Target, an ImmA/IrrE family metallo-endopeptidase from Halomonas: MSCRKLTTKVTPQSRESIQCEAQSFRDTLELSAPKVPIVHIYEVLQHVAEDELDLEVLEDDELPDEEAKTFPDTRLVQVRQSVYDAAFDGHARSRFTLAHELGHYFMHRDQPASFSRATNFPIFCDSEWQADRFASELLIDRRLFDSSWSVEQIMETFGVSRKAAKIALDDKLDEEKKKGHS

Starting minibinder, 92 residues: RRRISRYISEETQEKIREEVAELKAALREEKKKGGSLPLSSLVPTPSSERIFSSASSIAQLFAKEFPPLSDDEKDILFKLIYPFAIIFEMRR

Here is the predicted structure of the unmutated complex.
């Protein structure tokens, strides 16, 4: 999914809790279209909420080991220039990378200091898993499609990769089976 | 370079910062009058007209610098500015 990032322990969040947070964020924005304007969100947060989000768009060689990273406690996001520009142009992978970092920004501040030393923890305490979950739920609103959709319809509607679309469709199928509807 | 925005010129960023300061001042004044600005409402009341005007000005400044925007995209920019400004100012 993302490049070589070390995951850290964070306070636990269930898949459903993260889904609710992402849906709440979309609802606050009252989007008129299903595709999230992730670069526009970053531009607004950076300039309008200056004290809350600090964005550094760096030359690729200044961030050589990863496409982007977030320092939640100082509200700083760093991203490669090539990734930021590709996301603006609609590239699905780059858009996911930005949504992933936004997950860290929203969910991973103020963690207990002892968590930085933790080496084994459940997946629902895994920071990278949580950020991936947030990015998926933010970009792909499961309330806007159903299991009759094709992977390709989800990809086009939400501007996401085939892998992300297939995961979301599988999740929707599981959700529908648990509710027993047809 | 630290806050490089490839889509917003430095001149426009300065204008945006000035309008954000005005928006924040208007929010503080509205709060002093005992006004309540529901976060879920994007339609300003008469008592919040200055707040709406500032948010609209900021959205227009962003729109000047982005590639040509549809009416829906302009509306998205306005909707992004208003709730974020309210949320962050209320937290202070």
């Amino acid at each position: 999914m993302s490049c070589r990032k070390l995951t850290t322990k964070v306070t636990p969040q269930s898949r459903e809790s993260i889904q609710c947070e992402a849906q709440s964020f979309r609802d606050t924005l009252e989007l008129s279209a299903p595709k999230v304007p992730i670069v526009h969100i970053y531009e607004v947060l950076q300039h309008v909420a200056e004290d809350e989000l600090d964005l550094e768009v760096l030359e690729d060689d200044e961030l050589p080991d990863e496409e982007a990273k977030t320092f939640p406690d100082t509200r700083l996001v760093q991203v490669r220039q090539s990734v930021y520009d590709a996301a603006f142009d609609g590239h699905a992978r780059s858009r996911f990378t930005l949504a992933h970092e936004l997950g860290h920004y929203f969910m991973h501040r103020d963690q207990p200091a002892s968590f930085s030393r933790a080496t084994n923890f459940p997946i629902f305490c895994d920071s990278e898993w949580q950020a991936d979950r947030f990015a998926s739920e933010l970009l792909i609103d499961r309330r806007l499609f159903d299991s009759s959709w094709s992977v390709e319809q989800i990809m086009e509607t939400f501007g996401v990769s085939r892998k992300a679309a297939k995961i979301a469709l599988d999740d929707k199928l599981d959700e529908e089976k648990k509710k027993g509807h047809s | 370079r630290r806050r490089i925005s490839r889509y917003i010129s430095e001149e426009t960023q300065e204008k945006i910062r000035e309008e954000v300061a005005e928006l924040k001042a208007a929010l503080r004044e509205e709060k002093k009058k005992g006004g309540s600005l529901p976060l879920s409402s994007l339609v300003p009341t008469p008592s919040s007209e200055r707040i709406f005007s500032s948010a609209s000005s900021i959205a227009q400044l962003f729109a000047k610098e982005f590639p040509p925007l549809s009416d829906d995209e302009k509306d998205i920019l306005f909707k992004l500015i208003y709730p974020f400004a309210i949320i962050f100012e209320m937290r202070r």

The site centers on a target helix carrying H40, I41, E43, V44, H47 and V48. Helix 3 of the binder lies against it and the neighboring F25, T28 and L29, while the binder's N-terminal loop reaches the strand around E56 and a helix bearing Y84, D85 and F88. All structures and effects on binding here are computed estimates, untested by experiment.

## Variant 1: positions 62 and 88

Compared with the starting binder, F to N at position 62 plus F to Y at position 88 produces looser predicted binding. Binder F62 rests on target E43, V44, H47 and V48, and binder F88 on A49 and E52. The variant has no reliable pose. Both edits add polarity to packing residues, and either could be responsible.

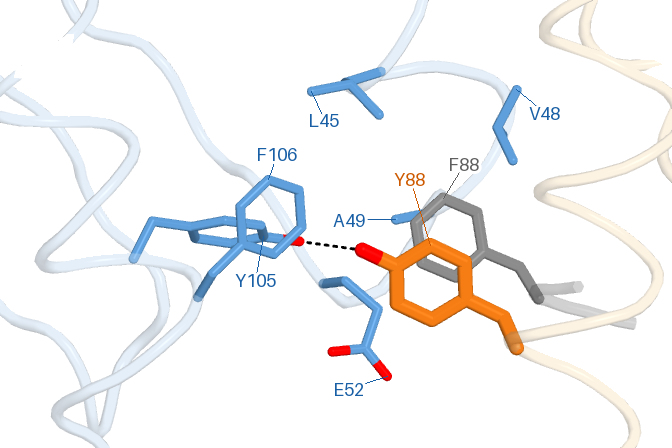
F to Y at position 88 near target V48, A49 and E52, with the old side chain gray, the new one orange and target residues blue. Only one of the repeated predictions is pictured each time, with dashes for its possible hydrogen bonds; the description keeps to bonds found in a majority of the models.

## Variant 2: position 7

When Y to E at binder position 7 is modeled, the complex is destabilized. This loop tyrosine lies against target Y84 and F88 and hydrogen bonds to D85. The variant cannot be placed confidently, but glutamate plausibly both forfeits the aromatic packing and repels D85.

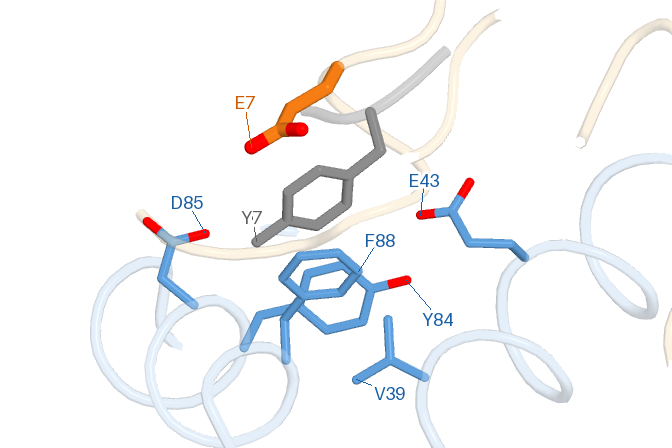
Y to E at position 7, overlaid on the earlier pose, with target E43, Y84, D85 and F88.

## Variant 3: positions 8 and 20

Judged against the incumbent, I to L at position 8 with V to F at position 20 confers improved predicted binding. Either residue at loop position 8 only grazes target E43 and H47. On helix 1, valine reaches target V48, while phenylalanine covers H47 too. That broader coverage is the likelier explanation, though it is not tested alone. Both edits carry forward.

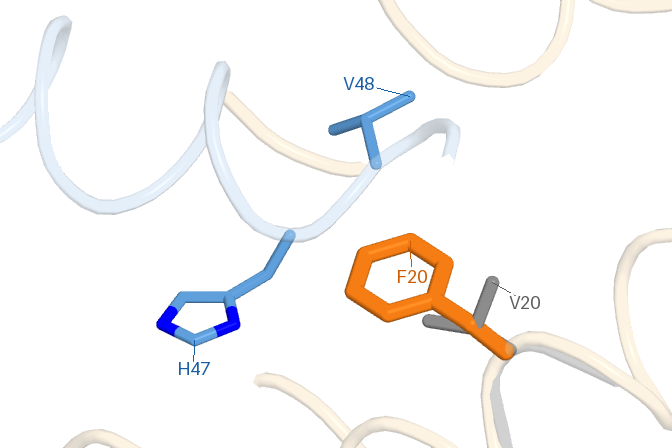
V to F at position 20 beside target H47 and V48.

## Variant 4: positions 69 and 72

In silico, L to Q at position 69 with D to R at position 72 should lower affinity. Binder L69 leans on target H40, whereas glutamine finds no lasting partner. On helix 3, the backbone hydrogen bond from D72 to target S32 gives way to R72 touching A33. Either change could account for the drop.

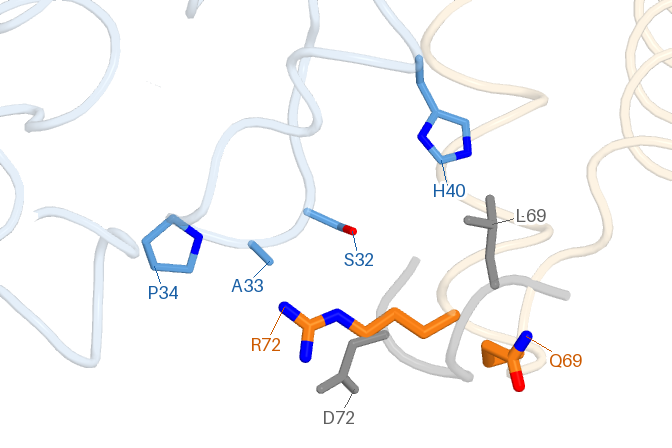
L to Q at position 69 and D to R at position 72, near target S32, A33 and H40.

## Variant 5: position 83

It would seem that P to N at position 83 leaves predicted affinity higher. Proline contacts target T28, and asparagine extends to L29 as well, while binder I87 settles onto T28. Removing a proline from helix 3 also restores a backbone NH, which may help the helix sit properly. N83 joins the incumbent.

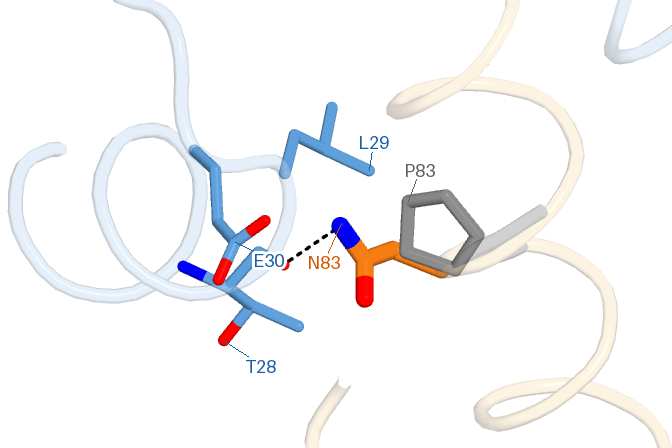
P to N at position 83 beside target T28, L29 and E30.

## Variant 6: position 84

For the variant with F to V at position 84, the computed strength of binding shrinks. Binder F84 fills a hydrophobic pocket formed by target F25, L29, I41, V44, L45 and V48. Valine reaches just V44 and L45, so it is presumably too small for the space.

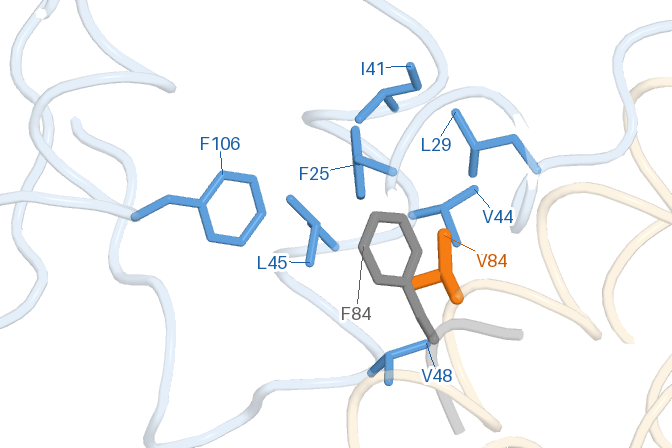
F to V at position 84 among target F25, L29, I41, V44, L45 and V48.

## Variant 7: positions 13 and 83

Q to Y at position 13 plus N to T at position 83 produces looser modeled binding than the incumbent. Tyrosine meets target H47 just as glutamine does. Threonine keeps target T28 but gives up L29, the contact asparagine added. That points toward position 83, without clearing position 13.

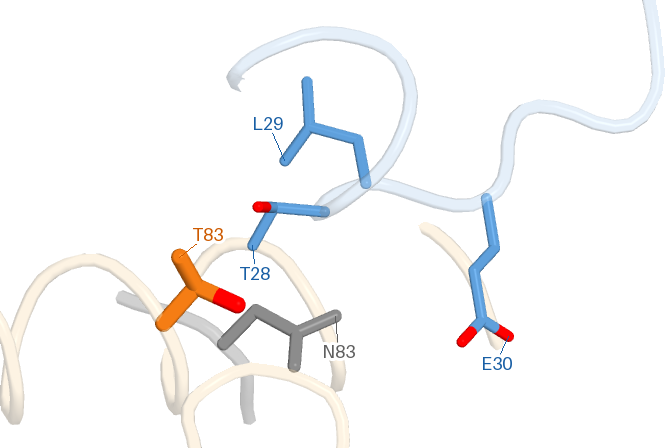
N to T at position 83 near target T28, L29 and E30.

## Variant 8: positions 7 and 80

When Y to R at position 7 and L to W at position 80 are modeled together, the complex is strongly destabilized. Arginine loses the hold on target F88, and the salt bridge from binder R6 to target D85 goes too. Tryptophan keeps leucine's contacts with target L29, H40, I41 and V44, adding P37 and a hydrogen bond to the L29 backbone. Those additions fail to rescue the pair, and the larger ring may itself crowd the site.

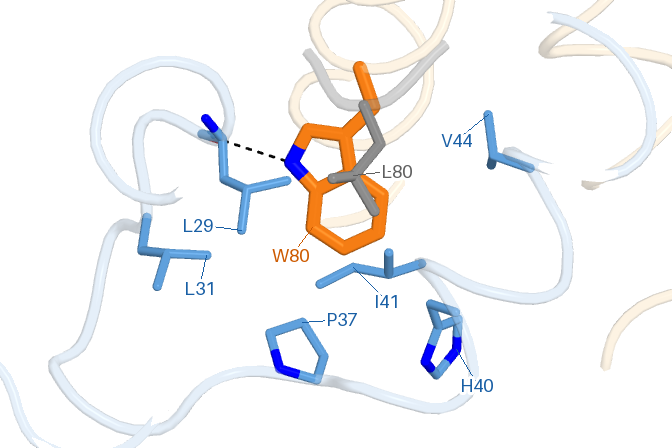
L to W at position 80 among target L29, P37, H40, I41 and V44.

## Variant 9: positions 6 and 8

Against the incumbent, R to S at position 6 with L to T at position 8 confers essentially no change in predicted binding. Serine gives up the salt bridge to target D85. Threonine gains a hydrogen bond to target E43 as binder S5 loses its own. Either the changes offset each other or the salt bridge matters little. Neither edit is kept.

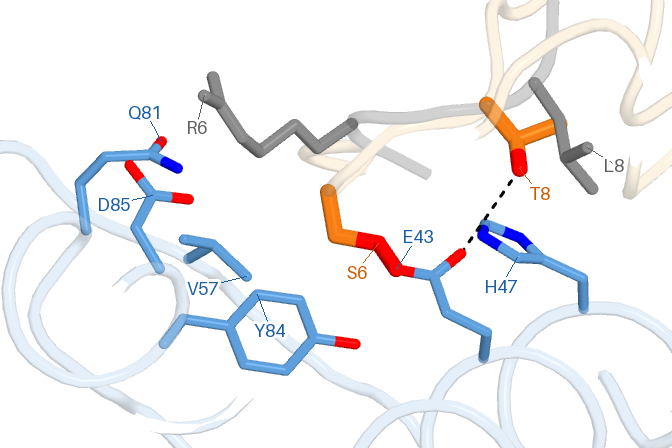
R to S at position 6 and L to T at position 8, near target E43, H47 and D85.

## Variant 10: positions 7 and 24

In silico, Y to F at position 7 with K to H at position 24 should raise affinity. Phenylalanine retains the packing on target F88 and adds E43, so the hydroxyl appears dispensable. On helix 1, K24 only brushes target E50, whereas H24 hydrogen bonds to the backbone of V48. The credit cannot be divided, and both edits stay.

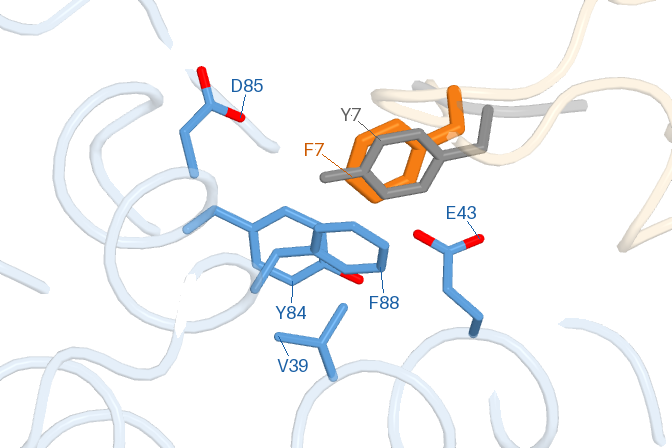
Y to F at position 7 with target E43, Y84, D85 and F88.

## Variant 11: position 66

It would seem that F to K at position 66 leaves computed affinity lower. This loop phenylalanine covers target H40 and E43, while lysine touches target F88 instead. A positive charge might be expected to suit E43, but no salt bridge appears, and the ring's packing is probably the greater loss.

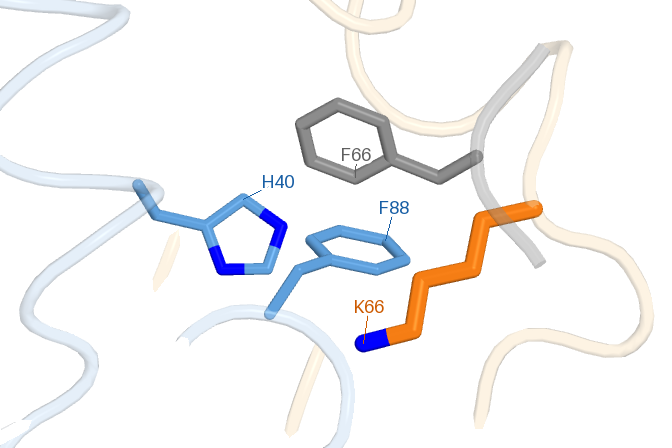
F to K at position 66 near target H40 and F88, with the old binder overlaid on the new pose.

## Variant 12: position 13

With Q to M at position 13, the predicted strength of binding stays about the same. Both side chains lie against target H47, so a more hydrophobic one apparently adds little here. Q13 remains.

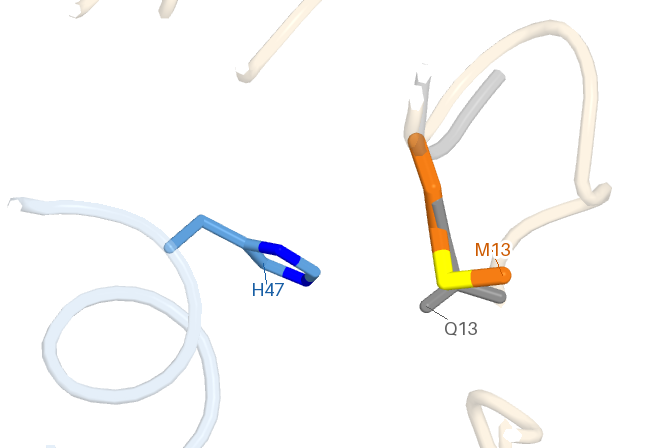
Q to M at position 13 beside target H47.

## Variant 13: positions 39 and 77

L to F at position 39 plus L to V at position 77 produces predicted binding roughly equivalent to the incumbent's. Neither residue at 39 engages the target steadily. Binder L77 skims target H40 and V44, and valine rests on H40, evidently too modest a change to matter. The incumbent stands.

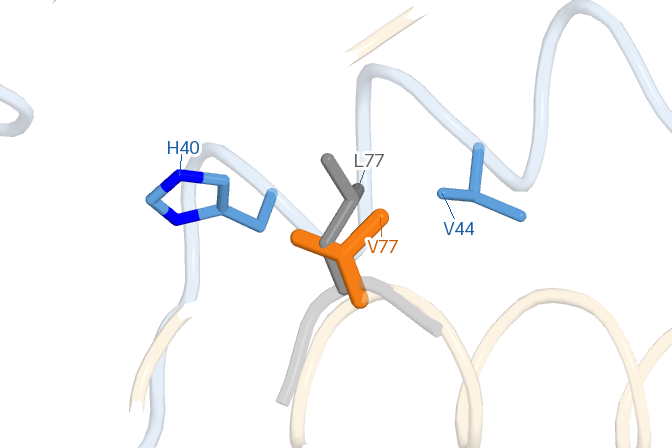
L to V at position 77 near target H40 and V44.

## Variant 14: positions 62 and 88

When F to M at position 62 and F to V at position 88 are modeled, the complex is stabilized. On helix 2, methionine keeps target V44 and H47 while releasing E43. At the end of helix 3, phenylalanine touches only target A49, but valine fits against V48, A49 and E52. Binder I4 also gains a backbone hydrogen bond with target L55. Slimmer nonpolar side chains may let the binder seat better, though neither is tested alone. Both are adopted.

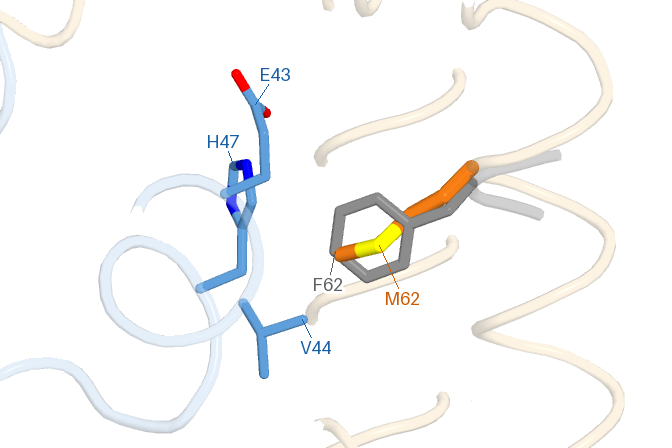
F to M at position 62 beside target E43, V44 and H47.

## Variant 15: positions 17 and 87

Judged against the incumbent, R to Y at position 17 with I to T at position 87 confers no appreciable change in modeled binding. Tyrosine rests on target E50, which arginine scarcely reaches, while threonine loses isoleucine's contact with target T28. The gain and loss may cancel. Neither edit carries forward.

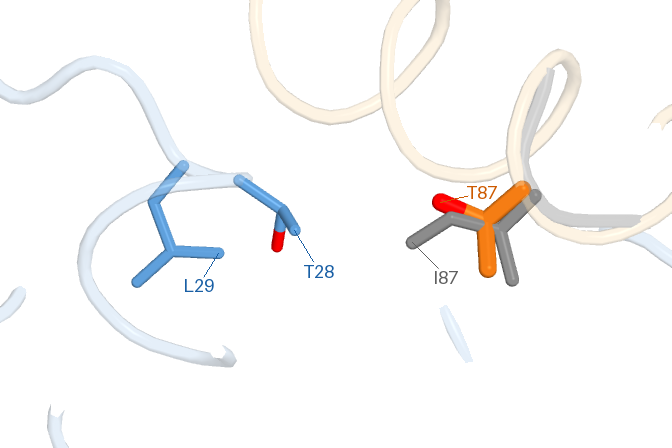
I to T at position 87 near target T28 and L29.

## Variant 16: positions 17 and 62

In silico, R to E at position 17 with M to R at position 62 should lower affinity sharply. No dependable pose emerges. Arginine would put a charge where methionine covers target V44 and H47, and glutamate would sit near the like-charged target E50. Both are plausible liabilities.

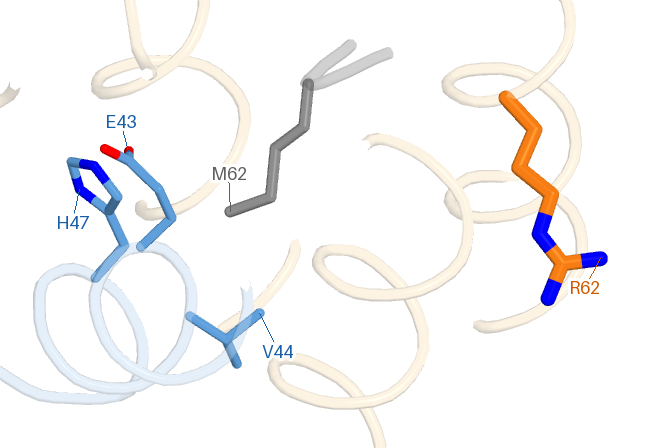
M to R at position 62, overlaid on the earlier pose, with target E43, V44 and H47.

## Variant 17: position 7

It would seem that F to G at position 7 leaves predicted affinity lower. Glycine cannot replace the ring's packing on target Y84 and F88. The binder's I4, R6 and L8 also lose their contacts with target L55, Q81 and H47, respectively, suggesting that the ring anchors the whole loop.

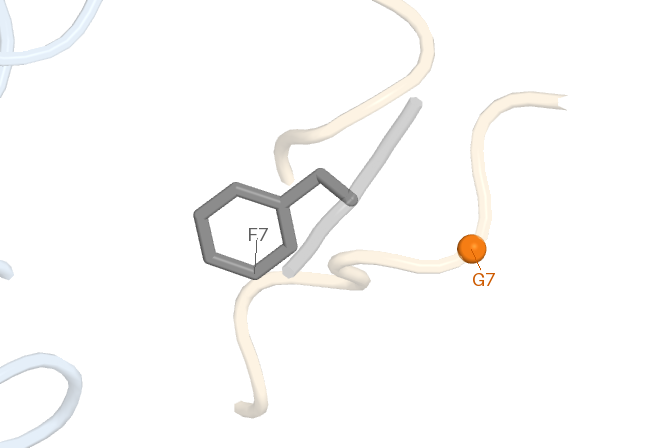
F to G at position 7, with the old binder overlaid on the new pose and no target residue close enough to draw.

## What the target wants

The best design is variant 14, predicted to bind far better than the start and modeled with a confident interface: RRRISRFLSEETQEKIREEFAELHAALREEKKKGGSLPLSSLVPTPSSERIFSSASSIAQLMAKEFPPLSDDEKDILFKLIYNFAIIVEMRR

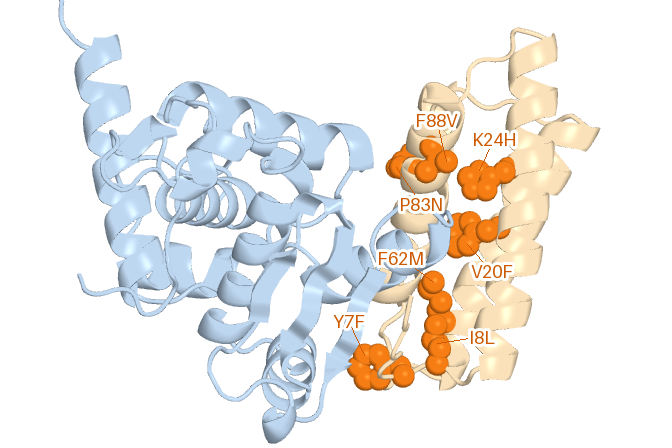
The final complex, with the target pale blue, the binder pale orange and side chains that differ from the start as orange spheres.

The predictions favor a hydrophobic core on binder helix 3, with a large residue like F84 in the pocket around target L29, V44 and L45, and L80 alongside. Asparagine is preferred to proline at binder position 83, where it finally hydrogen bonds to the target L29 backbone. Two loop aromatics matter as well: binder F7 against target Y84 and F88, and binder F66 over target H40 and E43.

Around target V44, H47 and V48, the models favor nonpolar F20, M62 and V88 from the binder, plus a backbone hydrogen bond from H24, though each arrived with a partner edit. Binder I4 pairs with the target strand, and flanking arginines meet target D51, E52, D54 and D85. Position 13 tolerates methionine as well as glutamine.

The predictions argue against shrinking binder residue 84 to valine, or replacing the rings at 7 and 66 with charged side chains, or F7 with glycine. Polar or charged residues at 62 and 69 and tryptophan at 80 are also suspect, on evidence from paired edits only.